Nanobody variants against a cyclic nucleotide-binding domain-containing protein

The binder covered a surface of strands, loops and adjoining helices on a cyclic nucleotide-binding domain-containing protein from Betaproteobacteria, where arginines lay among nonpolar side chains. All structures and effects described here came from computation, not experiment.

Target sequence: MSQFPLLQPLAREALEPLSARMALRSFPRRAMVMGKENPTQELGFLVEGRLQGVDFTVDGRSVGMYFVDPGDYFGELALVDGKPPSEFVIAAVKSTVAFLDGAAARELILGHPALAQAVMARLAQRVRTVMAQRTLLSLPNPFQRLCVLLLQLPQRPVDGVAEVAQAPTHQELAIMINASRETVTRAFQVLFLHKVLVREGNILKLMQPELMRDIAEGRADPPKA

Starting nanobody: EVQLLESGGGEVQPGGSLRLSCAASGFTFSSYDMSWYRQAPGKQREWVSTIDSGGTTYYAESVKGRFTISRDNAKNTLYLQMSSLRAEDTAVYYCAAVPSDDDDDDDYDYDLRFYWGQGTLVTVKP

Structure prediction before any mutation:
């Protein structure tokens, strides 16, 4: 329970009955965790794994909208407005989710102002993320789209160099920018070859952030393969 | 056109057994991961079991040991053998198809389109 930031303002006495009402479910990679046509909405909390909120284009391709990491929640939109979910949630890897039924979740959120404020802040964050995604996808060059996305990832400065400690996989990045996994891999190979990025273990170091920004903003062409 | 047609639903006593079938057409069956989902009244559709194109099977914890998924690629048919049925297994059962993940295929990566059947009702009497 303490692993879920949304629930942290609750006293232990409120948390114990809540945990008894939650159901754990496990999902293999690529299983649908939540669909658009859900007459009873549930609030999901990711215990382990990774989920991805997606939708599909007319021709059936998925477009990634957001990620769900352990400790995070999803399914809150329907609780707020009472409409069916606007997106699918798919297991990106084998995942375990704790579900709370929609009526209990709604009573919990509306009965605690701190939780209601947290949900409103999440919705604002989701709107900003979707707006950024829409802008990114308007760019015709997938290499440019990748550069925009990489600059948006959480970064930590270490000795003056921006580092990304937990970059998504090439497959996850491809879904976010609407490109093939191979296209993403080839773009990374070019970025590594020209030392725009350097990989040390699981860490990506942004060695030429000015060039990456110029590519992302369309002021420079990608380096040649 | 993709078609998935479930059959085999019906009424059964607790502890009983049923075998569901899903006849598929309109796509290359052997290239798809096949799944069963179920939806109880007033609940969201939930994943039950998957068999991938290579034959590897996966089960939700609630049905593990009681349900067996299988496929016959020659007949384009997916099966679910259900045993030791309980009241909580009462639901409409849906067949679902999704193109398989091919690690070497540049075009796979985004095709998470789910195809659904019309469903078949399984009722376990109290």
């Amino acid at each position: 329970m303490s692993q879920f930031p949304l629930l942290q303002p609750l006293a232990r006495e409120a948390l114990e009955p809540l945990s008894a009402r939650m159901a754990l479910r496990s999902f293999p990679r690529r299983a649908m965790v939540m669909g658009k046509e859900n007459p009873t909405q549930e609030l999901g909390f990711l215990v382990e794994g990774r989920l991805q909120g997606v939708d599909f284009t007319v021709d059936g391709r998925s477009v990634g909208m957001y990620f769900v990491d352990p400790g995070d929640y999803f399914g809150e939109l329907a609780l707020v407005d009472g409409k069916p979910p606007s997106e699918f949630v798919i297991a990106a890897v084998k995942s375990t989710v704790a579900f709370l039924d929609g009526a209990a979740a709604r009573e919990l959120i509306l009965g605690h102002p701190a939780l209601a404020q947290a949900v409103m802040a999440r919705l604002a964050q989701r709107v900003r993320t979707v707006m950024a995604q829409r802008t990114l996808l308007s760019l015709p060059n997938p290499f440019q789209r990748l550069c925009v996305l990489l600059l948006q990832l959480p970064q930590r400065p270490v000795d003056g160099v921006a580092e990304v400690a937990q970059a998504p996989t090439h497959q996850e990045l491809a879904i976010m920018i609407n490109a093939s996994r191979e296209t993403v891999t080839r773009a990374f190979q070019v970025l590594f070859l020209h030392k725009v990025l350097v990989r040390e273990g699981n860490i990506l170091k942004l060695m030429q952030p000015e060039l990456m920004r110029d590519i992302a903003e369309g002021r420079a062409d990608p380096p040649k393969a | 056109e993709v078609q998935l047609l479930e059959s085999g639903g019906g009424e059964v006593q607790p502890g009983g057994s049923l075998r569901l079938s899903c006849a598929a057409s309109g796509f290359t069956f052997s290239s798809y991961d096949m799944s069963w989902y179920r939806q109880a009244p007033g609940k969201q559709r939930e994943w039950v079991s998957t068999i991938d194109s290579g034959g590897t099977t996966y089960y939700a914890e609630s049905v593990k040991g009681r349900f067996t998924i299988s496929r016959d690629n020659a007949k384009n048919t997916l099966y679910l053998q259900m045993s030791s049925l309980r009241a909580e297994d009462t639901a409409v059962y849906y067949c679902a198809a999704v193109p398989s993940d091919d690690d070497d295929d540049d075009d796979y990566d985004y095709d998470l389109r789910f195809y659904w059947g019309q469903g078949t009702l399984v009722t376990v009497k109290p």

Residues are numbered sequentially along each chain, not by an antibody scheme. At the start, binder framework residues Tyr37 and Trp116 rested on target Met32, and binder Trp47 on target Phe27, Pro28 and Ala31. Every edit lay in the binder's long CDR3 loop and was made on the parent, meaning the best design up to that trial.

1. The edits p.Ser100Asp and p.Asp111Asn replaced a serine that grazed target Arg30 and an aspartate that grazed target Arg30 and Gly60. Under this pair, predicted binding was far better, and the variant became the parent. Asp100 still only grazed the arginine and Asn111 had no steady partner, although binder Asp109 gained a backbone hydrogen bond to target Ser62. These contacts hardly explained so large a gain, and neither edit could be credited alone.

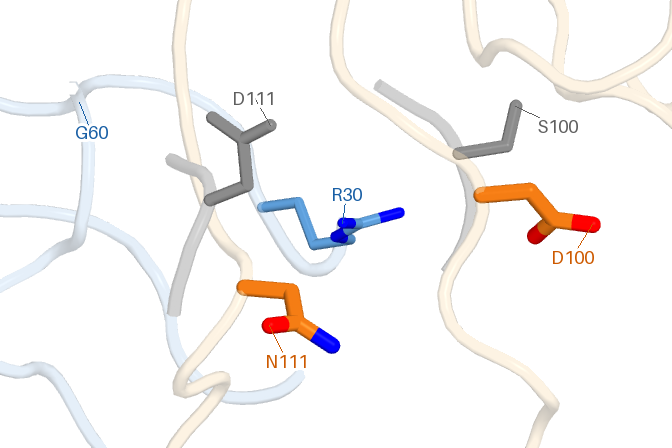
The edits p.Ser100Asp and p.Asp111Asn, with old side chains gray, new ones orange, and target Arg30 and Gly60 blue. Here and below, any dashes link polar atoms that lie close in one sampled model; the description keeps to bonds found in a majority of the models.

2. The edit p.Asp105Ala removed a carboxylate that had no steady target partner. Per the model, it probably left affinity about the same, and the parent was kept. Ala105 just brushed target Arg29, and the charge seemed dispensable in this parent.

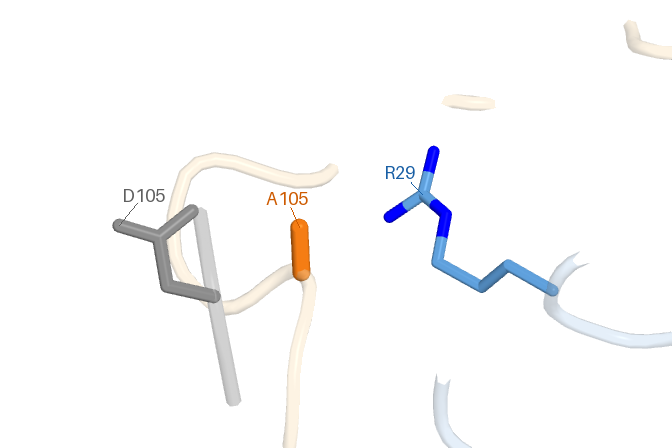
The edit p.Asp105Ala with target Arg29.

3. The edit p.Phe114Ser replaced a ring seated on target Met32, Phe56 and Ile90. The variant was expected to show far weaker binding than the parent and was dropped. It could not be placed reliably on the target. A small polar side chain presumably could not cover this hydrophobic patch.

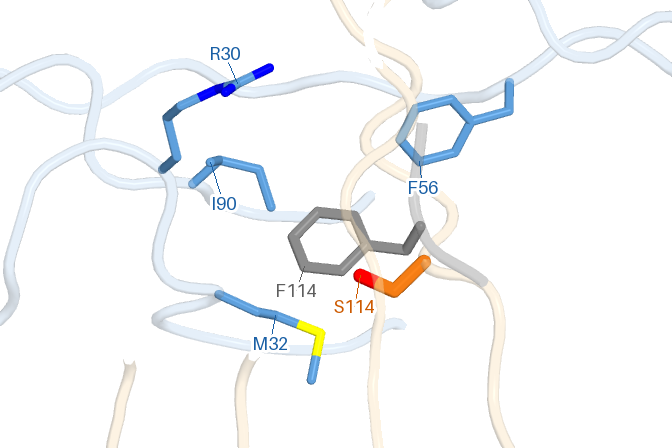
The p.Phe114Ser variant laid onto the parent's pose, with target Arg30, Met32, Phe56 and Ile90.

4. The edits p.Val98Ala and p.Asp100Tyr changed residues that each brushed target Arg30. According to the prediction, they made the binder far worse at holding the target. Tyr100 lay against the arginine, Ala98 had no steady contact, and binder Asp101 lost its salt bridge to target Arg29. Less negative charge beside the arginines may have hurt, but the edits were not separated.

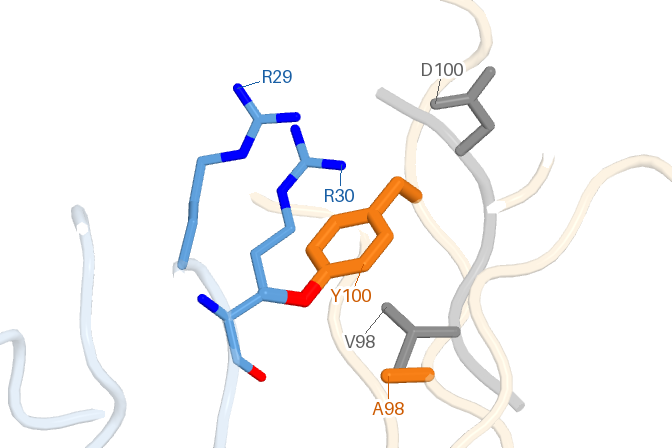
The edits p.Val98Ala and p.Asp100Tyr with target Arg29 and Arg30.

5. The edit p.Arg113Phe replaced an arginine resting on target Gly60. The variant was predicted to bind the target worse. The ring spread over target Asp59, Gly60 and Arg61, while binder Asp109 lost its bond to target Ser62. This polar loop perhaps offered a hydrophobic ring little reward.

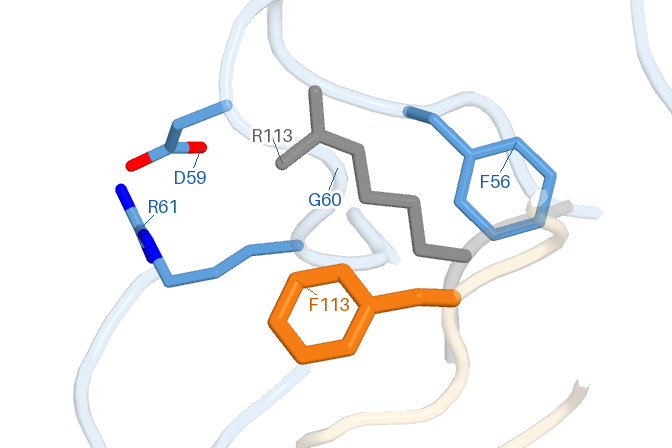
The edit p.Arg113Phe with target Asp59, Gly60 and Arg61.

6. The edit p.Tyr108Arg replaced a ring in light contact with target Gln52, Ser62, Phe67, Gln171 and Ile175. After it, the modelled binder likely bound more loosely. Arg108 found no steady partner, suggesting that this partly nonpolar site suited a ring better than a charge.

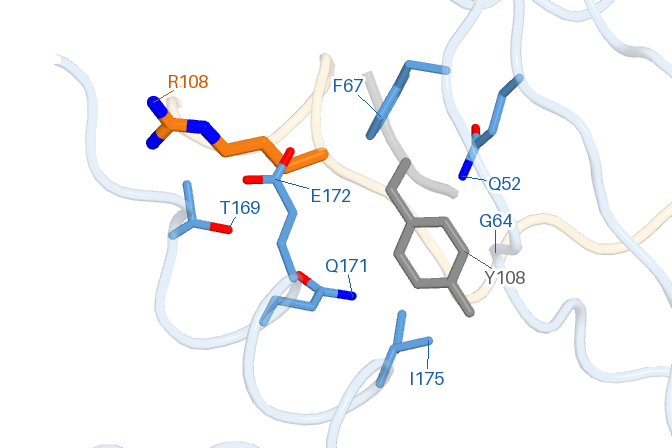
The edit p.Tyr108Arg with target Gln52, Phe67, Gln171 and Ile175.

7. The edit p.Asp101Gln neutralized a residue that formed a salt bridge with target Arg29 and leaned on target Arg30. Under it, computed binding was worse. Gln101 only skimmed Arg30, and a new bridge from binder Asp100 to that arginine apparently did not make up the loss.

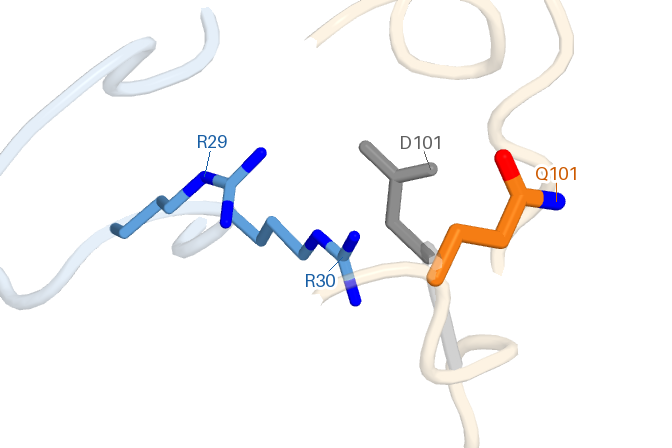
The edit p.Asp101Gln with target Arg29 and Arg30.

8. The edit p.Asp101Tyr put a ring in place of the same aspartate, beside target Arg29 and Arg30. Per the model, it probably lowered affinity sharply. Tyr101 made a backbone hydrogen bond to target Arg30 but could form no salt bridge. Both replacements suggested that this parent benefited from an acid here.

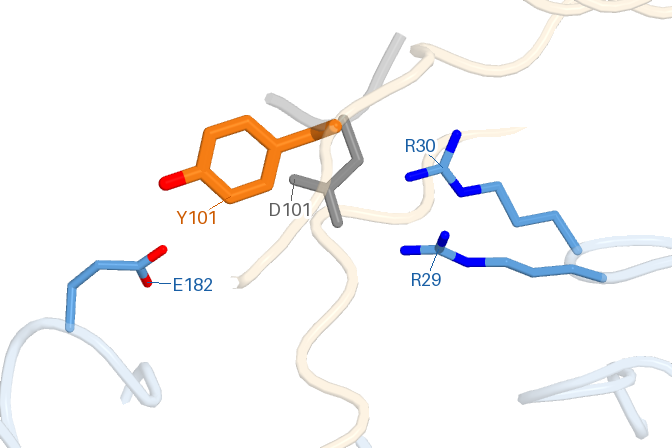
The edit p.Asp101Tyr with target Arg29, Arg30 and Glu182.

9. The edits p.Asn111Arg and p.Arg113Lys changed an asparagine without steady contacts and the arginine on target Gly60. The variant was expected to show weaker binding than the parent. Arg111 hydrogen-bonded to the backbone of target Asp59 and lay against target Arg61, while Lys113 kept the glycine contact. Repulsion between the arginines was a possible cause, though neither edit was tested alone.

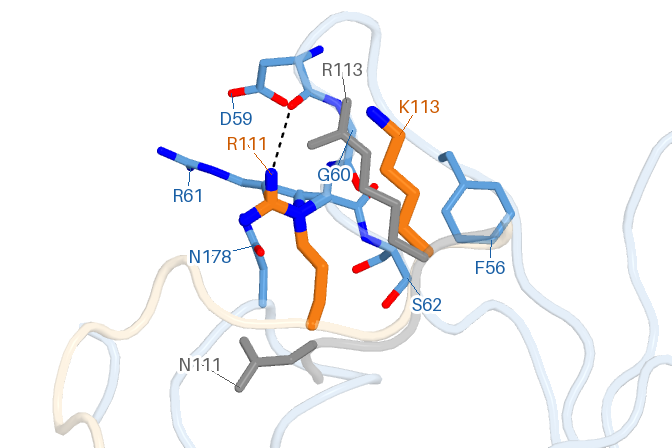
The edits p.Asn111Arg and p.Arg113Lys with target Asp59, Gly60 and Arg61.

10. The edits p.Val98Asp and p.Asp109Gln replaced a valine grazing target Arg30 and an aspartate with a backbone hydrogen bond to target Ser62. According to the prediction, they made the binder far worse at holding the target. No trustworthy model of the complex emerged, so contacts could not explain the loss.

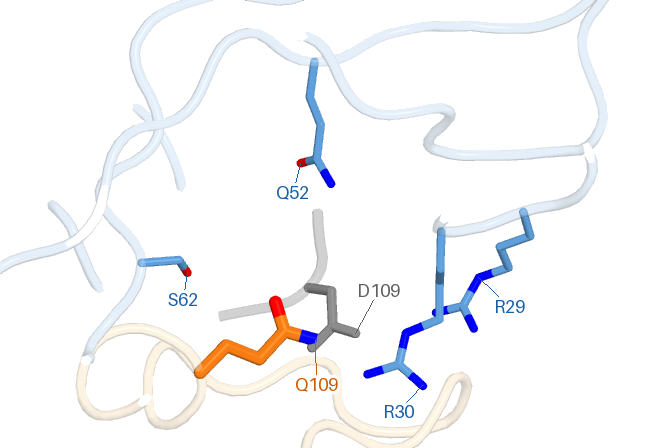
The edit p.Asp109Gln, with the variant laid onto the parent's pose, and target Arg29, Arg30, Gln52 and Ser62.

11. The edit p.Tyr110Thr shortened a side chain lying across target Arg61, Asn178, Ala179 and Ser180. The variant was computed to bind worse, leaving the parent from trial 1 in place. Thr110 met target Arg181 instead, and was probably too small to span the surface the ring had covered.

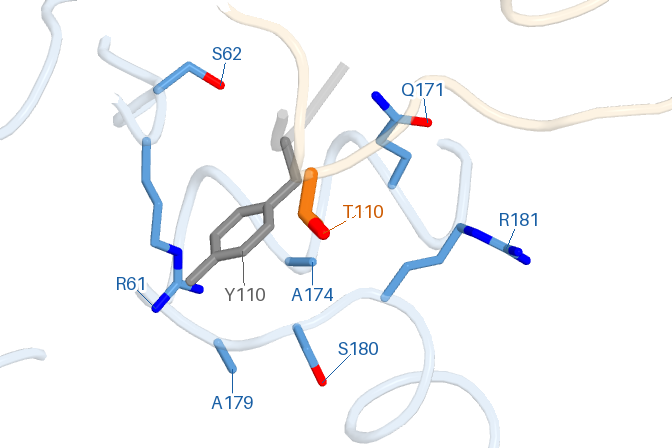
The edit p.Tyr110Thr with target Arg61, Ala179, Ser180 and Arg181.

12. The edit p.Asp109Val replaced the aspartate whose backbone bonded to target Ser62. After it, the modelled binder likely bound tighter, and it became the parent. Val109 nestled against target Arg29, Arg30, Ile90 and Ala92 and made a backbone hydrogen bond to target Gln52. Binder Asp100 also gained a salt bridge to target Arg30. Valine could presumably settle onto the nonpolar residues without the cost of stripping water from a carboxylate.

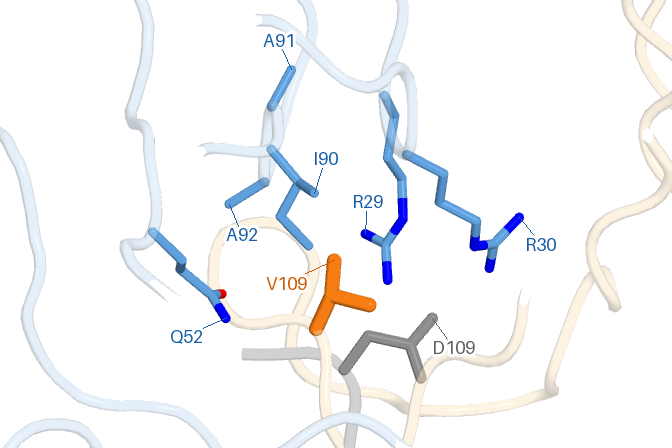
The edit p.Asp109Val with target Arg29, Arg30, Gln52, Ile90 and Ala92.

13. The edits p.Asp104Trp and p.Asp107Glu came together. Asp104 had no steady partner, whereas Asp107 formed a salt bridge with target Arg50 and a hydrogen bond with target Gln171. Under the pair, predicted binding was worse. Trp104 stayed unengaged, Glu107 traded those bonds for contact with target Val93, and binder Tyr108 lost its packing on target Gln52 and Gln171. The longer acid may have fitted poorly, but the tryptophan could not be excluded as a cause.

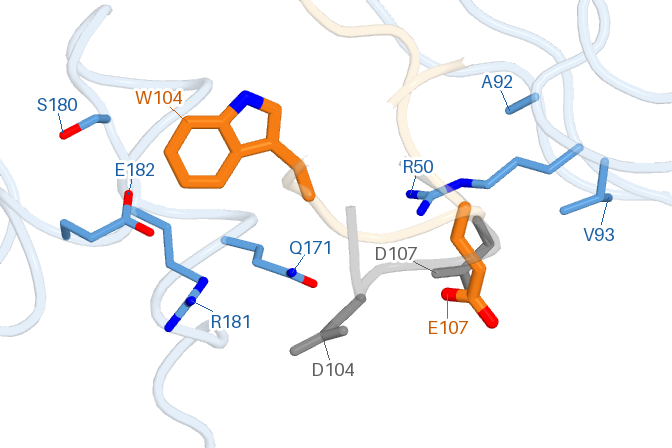
The edits p.Asp104Trp and p.Asp107Glu with target Arg50, Val93 and Gln171.

14. This trial combined p.Tyr108Asp and p.Val109Asp. In this parent, Tyr108 sat among target Gln52, Phe67, Gln171, Ala174, Ile175 and Ser180 and hydrogen-bonded to the target backbone, while Val109 touched target Arg29, Arg30, Ile90 and Ala92. Per the model, the pair probably lowered affinity greatly. The binder shifted, Asp108 had no steady contact, and Asp109 only skimmed target Ser180. Adjacent carboxylates were plausibly poor substitutes for nonpolar packing.

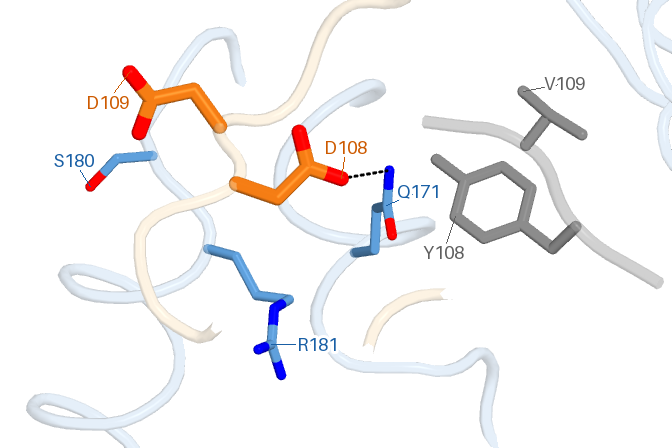
The edits p.Tyr108Asp and p.Val109Asp, with the parent laid onto the new pose, and target Gln171, Ser180 and Arg181.

15. The edits p.Tyr110Pro and p.Asn111Gly replaced a ring on target Asn178, Ala179 and Ser180 and an asparagine that touched target Arg61 and made a backbone hydrogen bond to target Ser62. The variant was expected to show far weaker binding than the parent. Pro110 merely brushed target Arg61 and Ser62, as Gly111 did target Ser62 and Gln171. Besides removing packing, rigid proline and flexible glycine may together have reshaped the loop.

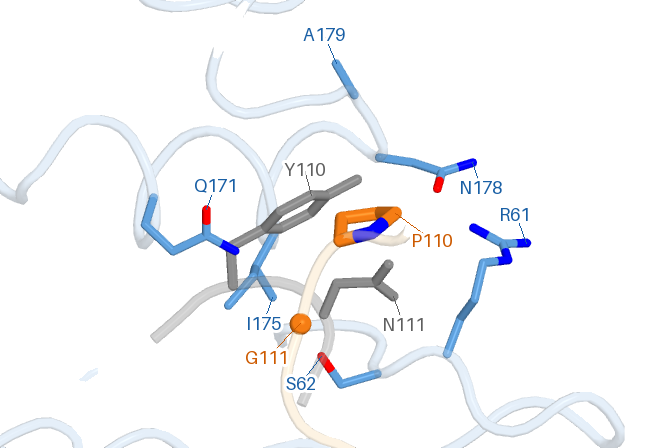
The edits p.Tyr110Pro and p.Asn111Gly, with the parent laid onto the new pose, and target Arg61, Ser62, Asn178 and Ala179.

16. The edit p.Phe114Tyr added a hydroxyl to the ring on target Met32, Phe56 and Ile90. According to the prediction, it made the binder better at holding the target, and the variant became the parent. Tyr114 kept that packing and added a hydrogen bond to the backbone of target Arg30. Unlike serine, it apparently supplied a polar group while still covering the patch.

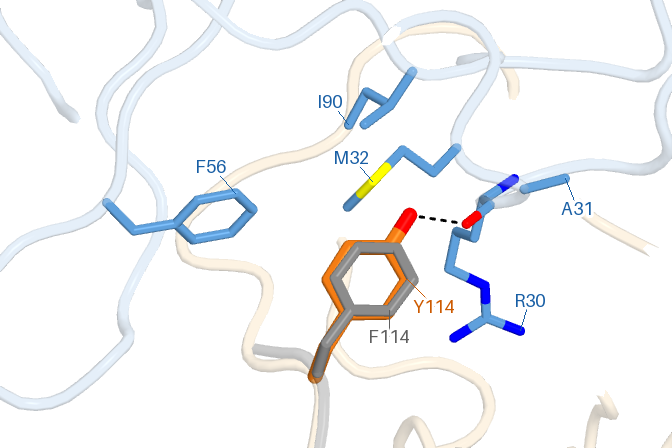
The edit p.Phe114Tyr with target Arg30, Met32, Phe56 and Ile90.

17. The edit p.Tyr108Asp, now alone, replaced the tyrosine lodged against target Gln52, Phe67 and Gln171 and bonded to the backbone of target Ala174, Ile175 and Ala179. The variant was predicted to bind far worse. Asp108 made only glancing contacts, and binder Tyr110 and Asn111 lost their packing on target Asn178 and Arg61, respectively. The tyrosine probably both filled its site and steadied its neighbours.

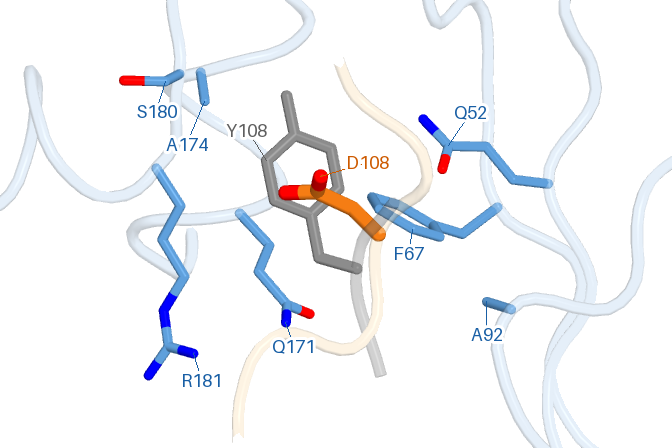
The edit p.Tyr108Asp with target Gln52, Phe67, Gln171 and Ala174.

The best design was that of trial 16, which carried p.Ser100Asp, p.Asp109Val, p.Asp111Asn and p.Phe114Tyr. Its interface was modelled with confidence, and its predicted binding was far better than that of the starting nanobody.

Final sequence: EVQLLESGGGEVQPGGSLRLSCAASGFTFSSYDMSWYRQAPGKQREWVSTIDSGGTTYYAESVKGRFTISRDNAKNTLYLQMSSLRAEDTAVYYCAAVPDDDDDDDDYVYNLRYYWGQGTLVTVKP

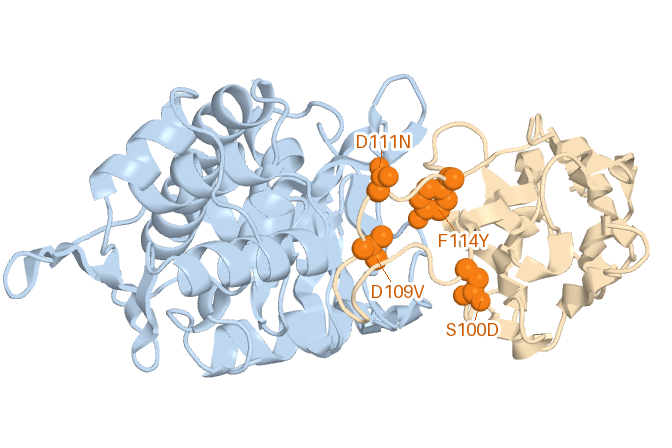
The final complex, with the target pale blue, the binder pale orange, and side chains that differ from the start as orange spheres.

Overall, the predictions favored aromatic anchors in CDR3: Tyr108 between target Phe67 and the helix bearing Ile175, Tyr110 on the target loop from Asn178 to Ser180, and a ring at 114, preferably tyrosine, on target Met32, Phe56 and Ile90. They preferred valine to aspartate at binder position 109, facing target Ile90 and Ala92. They also favored acids near target Arg29 and Arg30, although binder Asp100 was never tested alone and Asp101 had no steady contact in the final model. Binder Tyr37, Trp47 and Tyr58 packed on the target from Phe27 to Met32 but were never varied.

The predictions argued against charge at binder position 108, small side chains at 110 or 114, neutralizing 101, and phenylalanine at 113. Paired edits gave weaker grounds for keeping binder Val98, Asp107 and Asn111.